# Side-chain substitutions in a minibinder against a sensory rhodopsin transducer

The target is the sensory rhodopsin transducer from Bacillota.

Target sequence: MQETTYSRWLISDMYYPSESIEGPIKSHEAICVLNTNDQDAGLTITLYFEDREPMQLAPQRCPARRNVHIRMDEARTADGSGVPMDTPYAAVVESTQPVAVQYSRADARQRALGIMTTIAQPMG

Starting binder sequence: GRRRRIERRLRRSLRERFLAVAERAKNPQAREIARAYARNGGASYADMFEGAADPEEAADYMIETDFPRLVDSFVRVYGQ

Folding the sequences together gives this model.
């Protein structure tokens, strides 16, 4: 039986562009967490960059039996710093419960739609 | 309104797709997660269309192209 309970997840190749053009969508990124457990999930999200030290977001939570969408344009560290725009990064999501993690990206830098939604990569 | 109609289209598409995944899943945990996706999908995507000149075109793209890709990634991670 394939393992299907994971509490640590990788999202590679994230990018929050500052540009959007007029068109069908505006640029967004979100980390989407689904908690099917009867207990709340505490989430620790750490961002990794090519050229600077990792950034840990303020603690996040996904309540029992709920999903949450953590928008990267709204996310902050505990001291109030935002996710840098126009900067490649990756995220590691760690959870106190086994959760499912999805990444959603809408990239509106071109007139062609750049929507991507995918399940993240499990790490254990 | 138009936003609510688009949300219903997206929710219906995700529900149908993930119920089909759940029906075919051999792993009970994967089945449970697929059913949860079927119940909880769709609503958050409407924000992607805020300010869009053609939100129906964006919804069509998600339903026809993006959601099948999401299902494929689900199957890659959780198996059938």
């Amino acid at each position: 039986m394939q393992e299907t309970t994971y509490s640590r997840w990788l999202i590679s190749d994230m990018y929050y562009p500052s540009e959007s053009i007029e068109g069908p969508i505006k640029s967004h990124e979100a980390i989407c967490v689904l908690n099917t457990n009867d207990q709340d999930a505490g989430l620790t999200i750490t961002l990794y960059f090519e050229d600077r030290e990792p950034m840990q977001l303020a603690p996040q939570r996904c309540p029992a039996r709920r999903n949450v969408h953590i928008r990267m344009d709204e996310a902050r560290t505990a001291d109030g710093s935002g996710v840098p725009m126009d900067t490649p990064y990756a995220a590691v999501v760690e959870s106190t419960q086994p959760v499912a993690v999805q990444y959603s990206r809408a990239d509106a830098r071109q007139r062609a739609l750049g929507i991507m939604t995918t399940i993240a990569q499990p790490m254990g | 309104g138009r936003r609510r109609r688009i949300e219903r289209r997206l929710r219906r598409s995700l529900r149908e797709r993930f119920l089909a995944v759940a029906e075919r899943a051999k792993n009970p945990q994967a089945r449970e997660i697929a059913r949860a996706y079927a119940r909880n999908g769709g609503a958050s995507y409407a924000d992607m269309f805020e300010g869009a000149a053609d939100p129906e075109e964006a919804a069509d793209y998600m339903i026809e192209t993006d959601f099948p890709r999401l299902v494929d990634s689900f199957v890659r991670v959780y198996g059938q």

All structures here are modeled, so every effect on binding is a prediction, not a measurement.

## Helix 2 and the binder's C-terminal end

Round 1 introduces Y37L, E50G and A52P into the starting binder, which serves as the reference. Its Tyr37, on helix 2, rests against target Leu34, Ala100 and Ile119, while Glu50 and Ala52 only graze the target. Predicted binding is much weaker, and no reliable complex emerges. Leucine may lack tyrosine's reach, although glycine and proline could also disturb helix 3 and the following loop.

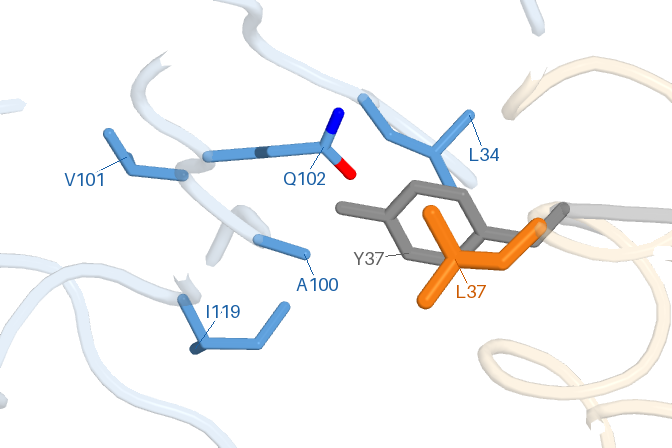
Y37L beside target Leu34, Ala100 and Ile119, with the old side chain in gray, the new one in orange and target residues in blue. In every panel, a dashed line is a polar contact in that particular model; the text counts only contacts that most of the models share.

Round 2 combines Q29Y, E57H and Y78L. Binder Gln29 hydrogen-bonds to target Thr4 and touches Thr5, Glu57 has no lasting contact, and Tyr78 lies against target Thr4, Tyr6 and Trp9. Predicted affinity decreases, and the binder's placement is uncertain. Removing an amide and an aromatic ring from the same N-terminal patch of the target may loosen this edge.

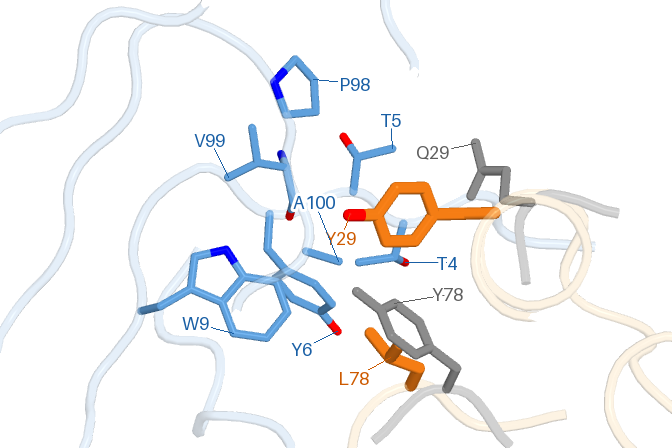
Q29Y and Y78L near target Thr4, Thr5, Tyr6 and Trp9.

Round 3 tests A58L, Y61F and Y78F on helix 4. Binder Ala58 brushes target Ile115, Tyr61 contacts Leu113 and Ile115, and Tyr78 covers the N-terminal patch. The variant is predicted to bind more weakly. Leu58 reaches target Leu113 and Phe78 keeps the tyrosine's partners while adding Ala100, but Phe61 is left only skimming Ile115. The loss at position 61 may outweigh these gains, so the starting design stays.

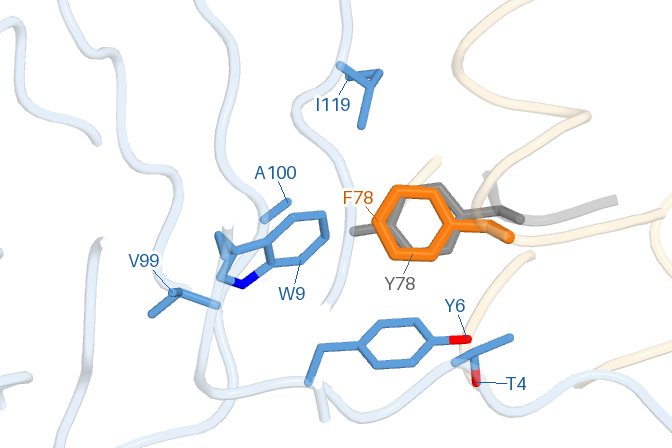
Y78F among target Thr4, Tyr6, Trp9 and Ala100.

## Helix 4 along the target strand

In round 4 the substitutions are A36K, E50S and S73Q. Binder Ala36 and Glu50 are marginal contacts, whereas Ser73 hydrogen-bonds to target Thr118 and the backbone of Ile119. Predicted affinity decreases sharply, with no dependable binding mode. A serine that bonds to backbone sits close to the strand, where glutamine may be too long.

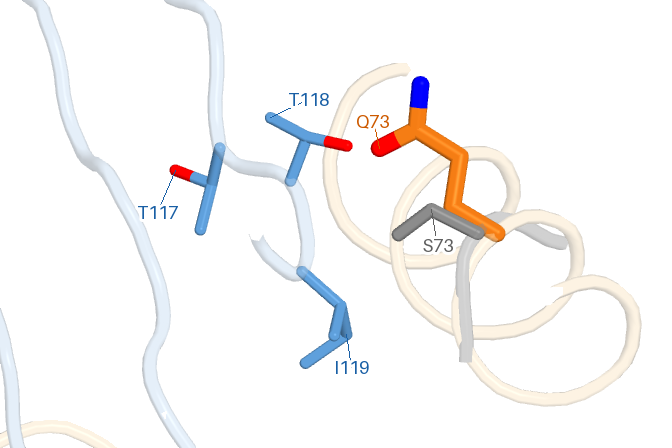
S73Q, overlaid on the earlier design's pose, beside target Thr117, Thr118 and Ile119.

Round 5 brings A36N, S73Y and R76L. The binder's Ala36 lightly touches target Leu34 and Thr36, Ser73 bonds to the strand, and Arg76 has no consistent partner. Again, predicted binding is far weaker and the pose unresolved. Tyrosine retains a hydroxyl but holds it much farther from the helix, probably too far out for serine's bonds.

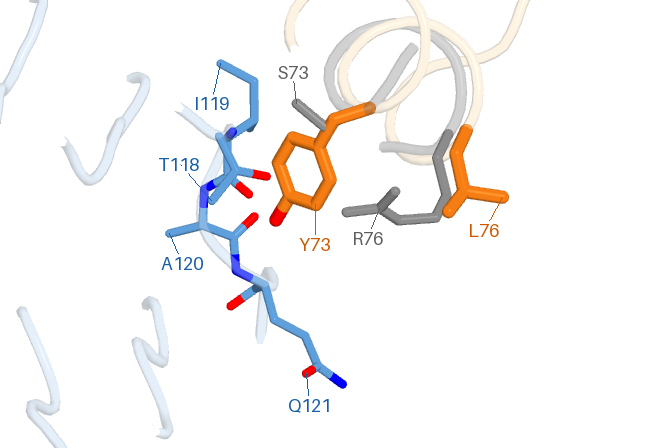
S73Y and R76L, overlaid on the earlier design's pose, near target Thr118 to Gln121.

Round 6 joins S73Y to D66L and R69G. Like Ser73, binder Asp66 fastens to the strand, hydrogen-bonding to the backbone and side chain of target Thr117, while Arg69 only skims it. This design is predicted to bind much more weakly and cannot be placed with confidence. Both polar anchors are gone, and glycine may also destabilize the helix. The reference is unchanged.

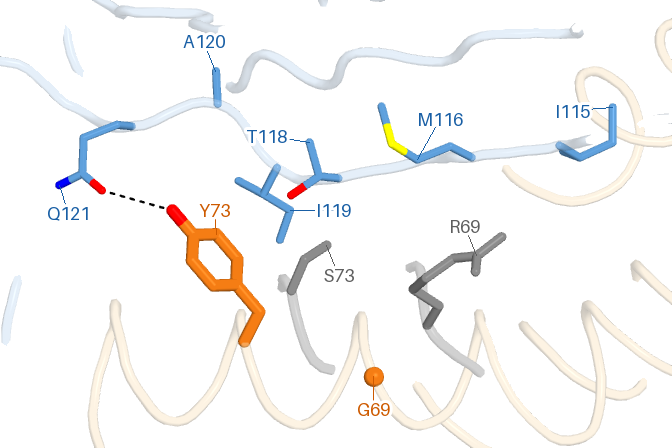
S73Y and R69G alongside target Ile115, Met116, Thr118 and Ile119.

## Hydrophobic contacts across the sheet

Round 7 makes Y37H, E50F and M62I. Binder Tyr37 spans target Leu34 and Ile119, Glu50 grazes Lys26, and Met62 leans on Ile115. Predicted binding is weaker, without a trustworthy complex. Histidine, like leucine, is shorter than tyrosine and may underfill the site, though the branched Ile62 could also fit less well than flexible methionine.

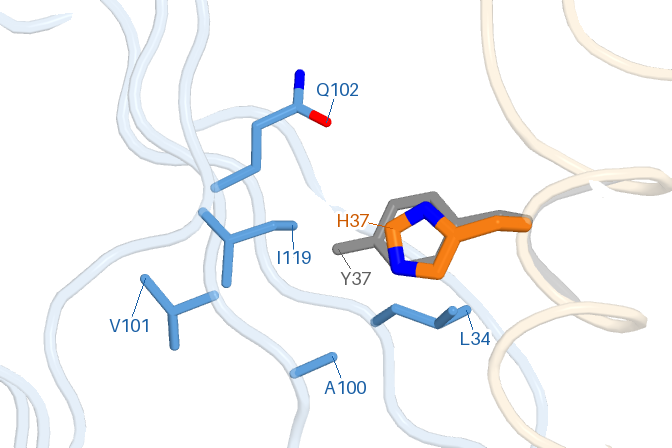
Y37H facing target Leu34, Ala100, Gln102 and Ile119.

Round 8 consists of A52Y, Y61L and L70T. The binder's Ala52 brushes target Pro24 and Ile25, Tyr61 meets Leu113 and Ile115, and Leu70 sits over Gln102, Thr118 and Ile119. A large decrease in predicted affinity follows, and the pose is uncertain. Small, polar threonine plausibly leaves a gap at the center of the interface, compounded by losing the ring at position 61.

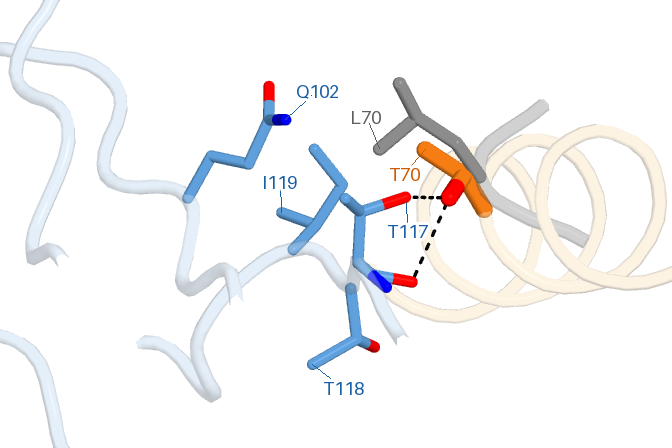
L70T opposite target Gln102, Thr117, Thr118 and Ile119.

Round 9 places leucine at three sites through F49L, A58L and V77L. Binder Phe49 and Ala58 make glancing contacts with target Ile25 and Ile115 respectively, while Val77 nestles among Tyr6, Trp9, Ile119 and Pro122. The variant is predicted to bind more weakly and has no well-defined orientation. Valine's pocket may have little spare room. None of these variants displaces the starting design.

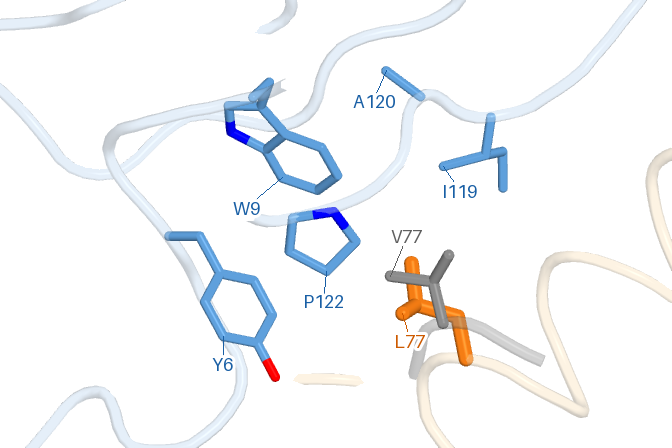
V77L within target Tyr6, Trp9, Ile119 and Pro122.

## Helix 3 and its neighbors

Round 10 applies S44F, D47E and F74V. Binder Ser44 hydrogen-bonds to target His69, Asp47 lies at the fringe of His28 and Arg71, and Phe74 presses on Ile119. Predicted binding is much weaker, and modeling finds no convincing complex. Phenylalanine cannot replace serine's hydrogen bond, and valine may fall short of target Ile119.

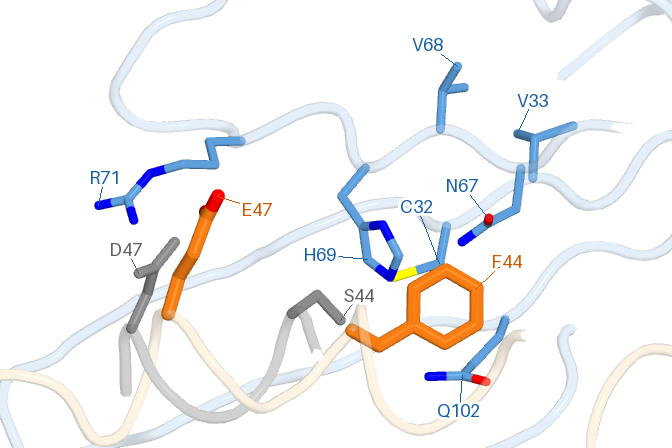
S44F and D47E, overlaid on the earlier design's pose, near target Cys32, His69 and Arg71.

Round 11 comprises Q29N, M48F and E50D. In the reference, Gln29 bonds to target Thr4, Met48 lies on Ser104 and Ala106, and Glu50 grazes Lys26. Predicted affinity increases, and this design becomes the reference. Asn29 bonds to the backbone of target Thr4, Phe48 extends methionine's contacts to His28 and Arg105, and Asp50 remains peripheral. The ring's broader coverage and the backbone bond could each contribute.

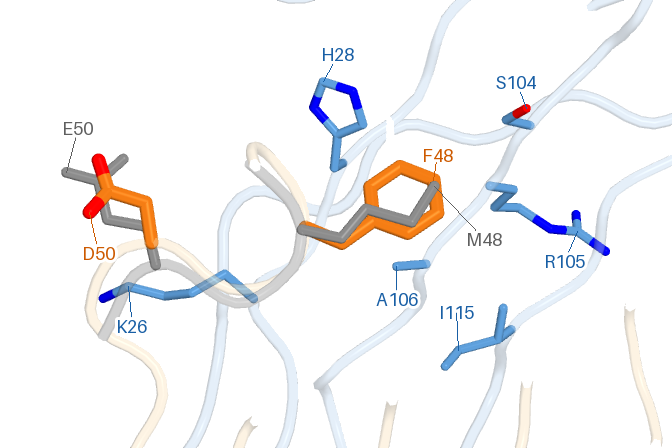
M48F and E50D near target Lys26, His28, Ser104, Arg105 and Ala106.

Round 12 adds S13E, F18W and N40I. Binder Ser13 and Phe18, on helix 1, have no stable target contact, and Asn40, on helix 2, just reaches target Leu34 and Asn67. The result is predicted to bind more tightly, so all three substitutions are carried forward. Ile40 now rests on target Asn67, Trp18 brushes Gln102, and Glu13 makes no lasting contact. Nearby, binder Ile33 settles on target Ala100 as Tyr37 shifts from Ala100 to Gln102. Better seating of helix 2 is a reasonable explanation, though no single substitution is isolated.

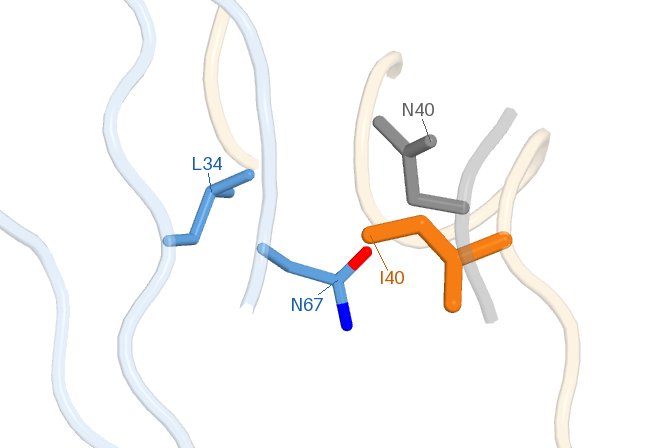
N40I next to target Leu34 and Asn67.

## The flanks and center of the sheet

Round 13 tries E32L, R69V and F74W. Binder Glu32 touches target Thr36 and forms a salt bridge with Arg65, Arg69 skims Ile115 and Met116, and Phe74 contacts Ile119. Predicted affinity decreases greatly, leaving the pose undetermined. Leucine cannot form the salt bridge, and tryptophan may overfill a site that valine perhaps underfills.

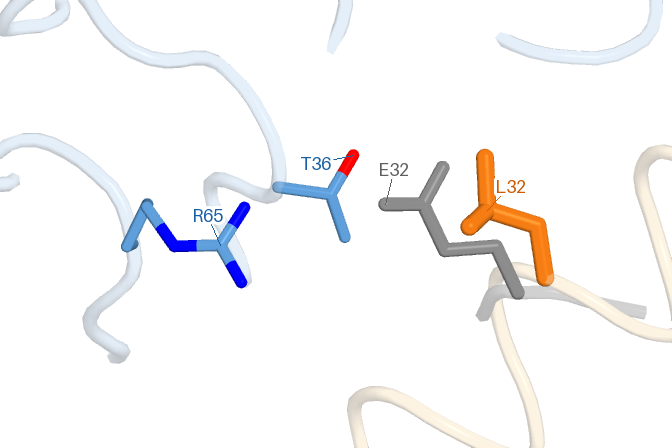
E32L beside target Thr36 and Arg65.

Round 14 groups Y37L, I40N and S44V. The binder's Tyr37 now contacts target Leu34, Gln102 and Ile119, Ile40 contacts Asn67, and Ser44 contacts His69. The design is predicted to bind far more weakly, with no credible docking arrangement. Reverting position 40 while shortening position 37 probably strips away much of helix 2's packing.

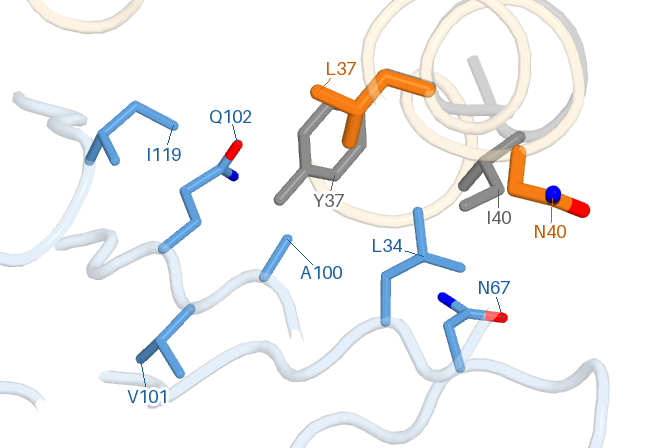
Y37L and I40N across from target Leu34, Asn67, Gln102 and Ile119.

Round 15 examines Y45M, D66W and V77F. Binder Tyr45 touches target Thr117, Asp66 hydrogen-bonds to that threonine, and Val77 occupies the pocket by Tyr6 and Trp9. Predicted binding is much weaker, and no pose can be trusted. Tryptophan cannot reproduce the carboxylate's bonds, and phenylalanine, like leucine, may crowd valine's pocket. The round 12 design remains the reference.

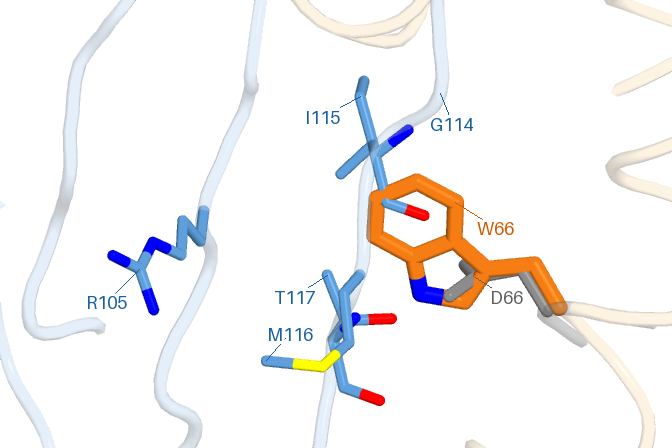
D66W, overlaid on the earlier design's pose, against target Ile115, Met116 and Thr117.

## The histidine patch and the adjoining strand

Round 16 alters helix 3 with S44R, F48L and F49L. Binder Ser44 rests on target His69, Phe48 touches His28, Ala106 and Ile115, and Phe49 has no persistent contact. Predicted binding is stronger, making this the new reference. Arg44 hydrogen-bonds to target His28 and Ser104 and lies along Cys32 and His69, despite the like charge of Arg71 nearby. Leu48 keeps only target Ile115, and Leu49 stays clear. Arginine's length and hydrogen-bond donors, a combination that phenylalanine and valine lack, likely suit this polar patch. The binder's Glu32 loses its salt bridge, suggesting that this pairing is dispensable.

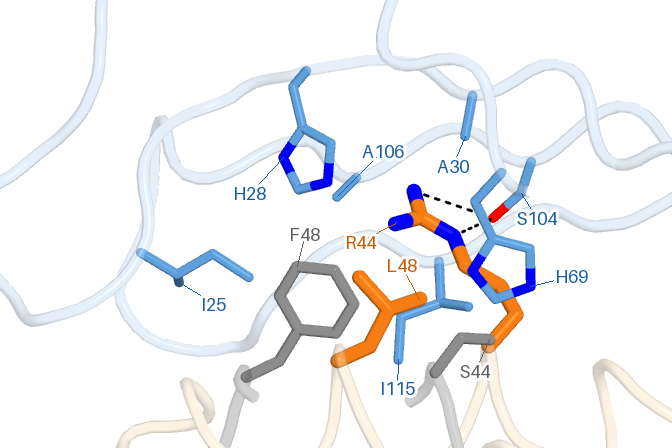
F48L and S44R, with the old binder overlaid on the new pose, near target His28, His69, Ser104 and Ile115.

Round 17 introduces A53I, D66E and L70E. Binder Ala53 grazes target Arg111, Asp66 bonds to Thr117, and Leu70 covers Gln102 and Thr117 to Ile119. Predicted affinity decreases steeply, and the variant is set aside. Ile53 gains contact with target Arg111, but Glu66 loses the Thr117 bonds, and Glu70 bonds to Gln102 while leaving Thr118 and Ile119. Position 66 thus seems to need aspartate's length as well as its chemistry, and burying a charge at position 70 is probably costly.

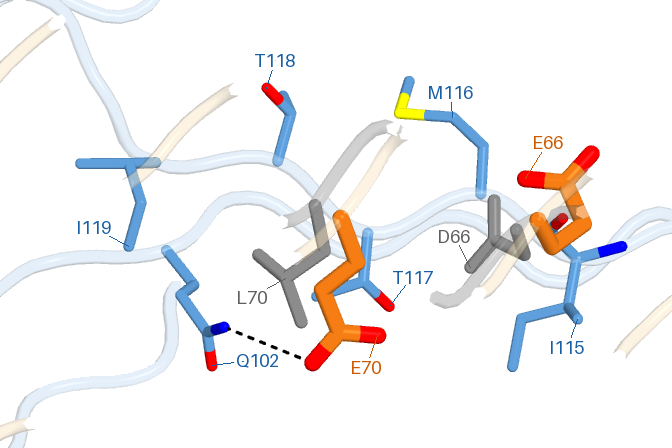
L70E and D66E along target Gln102 and Ile115 to Ile119.

Round 18 combines L48F, P55I and F67L. Binder Leu48 contacts target Ile115, while Pro55 and Phe67 have no regular target partners. Predicted affinity is essentially unchanged, and the reference is kept. Phe48 adds target Arg105, Ala106 and Leu113, while Ile55 and Leu67 remain uninvolved. Binder Arg44 loses its packing on target Ser104 and Asn27 its bond to Thr4, which may offset the gain. Position 48 appears to accept either hydrophobic residue.

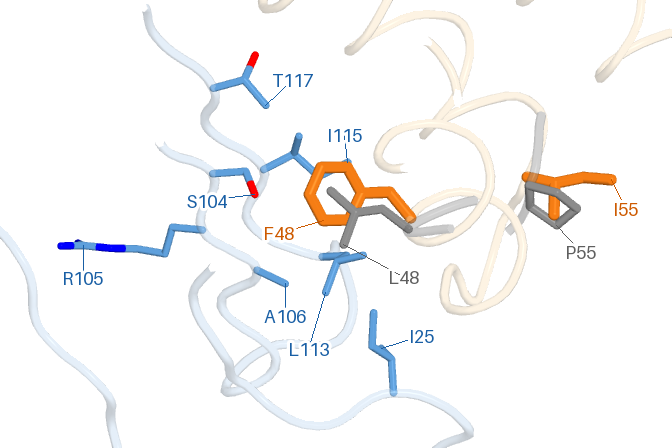
L48F and P55I shown with target Arg105, Ala106, Leu113 and Ile115.

## What the target asks of a binder

The best design overall comes from round 16 and is predicted to bind far more tightly than the start, with a confidently modeled interface. It carries S13E, F18W, Q29N, N40I, S44R, M48L, F49L and E50D.

Final binder sequence: GRRRRIERRLRRELRERWLAVAERAKNPNAREIARAYARIGGARYADLLDGAADPEEAADYMIETDFPRLVDSFVRVYGQ

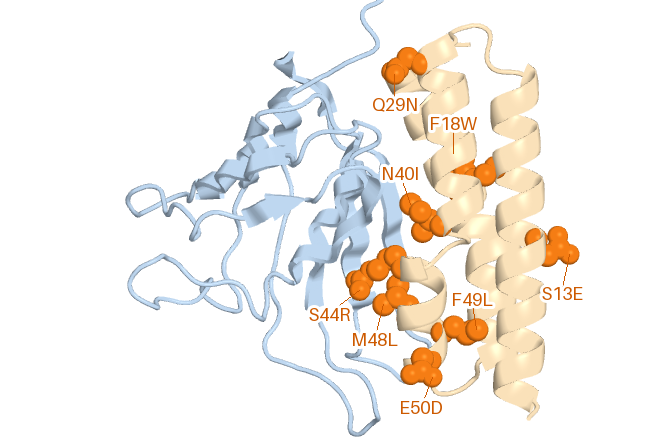
The final complex, with the target in pale blue, the binder in pale orange and side chains that differ from the start as orange spheres.

Because substitutions always come in groups, preferences at individual positions are inferences. The predictions favor a helix 4 that fits closely along the target strand from Ile115 to Ile119. Short polar side chains, binder Asp66 and Ser73, provide hydrogen bonds to that strand. Hydrophobic packing surrounds them, with binder Tyr61 and Met62 on target Ile115, Leu70 and Phe74 on Ile119, compact Val77 in the pocket by Trp9, and Tyr78 against Thr4 and Tyr6.

Elsewhere, the models favor binder Tyr37 over target Leu34 and Gln102, Ile40 against Asn67, and Asn27 and Asn29 bonding to Thr4. Binder position 44 suits a long hydrogen-bond donor, arginine, that reaches target His28 and Ser104, while position 48 takes leucine or phenylalanine.

The predictions disfavor enlarging binder Ser73 or Val77, replacing Asp66 even with glutamate, making Leu70 polar or charged, shortening Tyr37, and moving Phe74 to a much smaller or a larger side chain. Extra contacts at the rim do not appear to compensate for disturbing these central positions.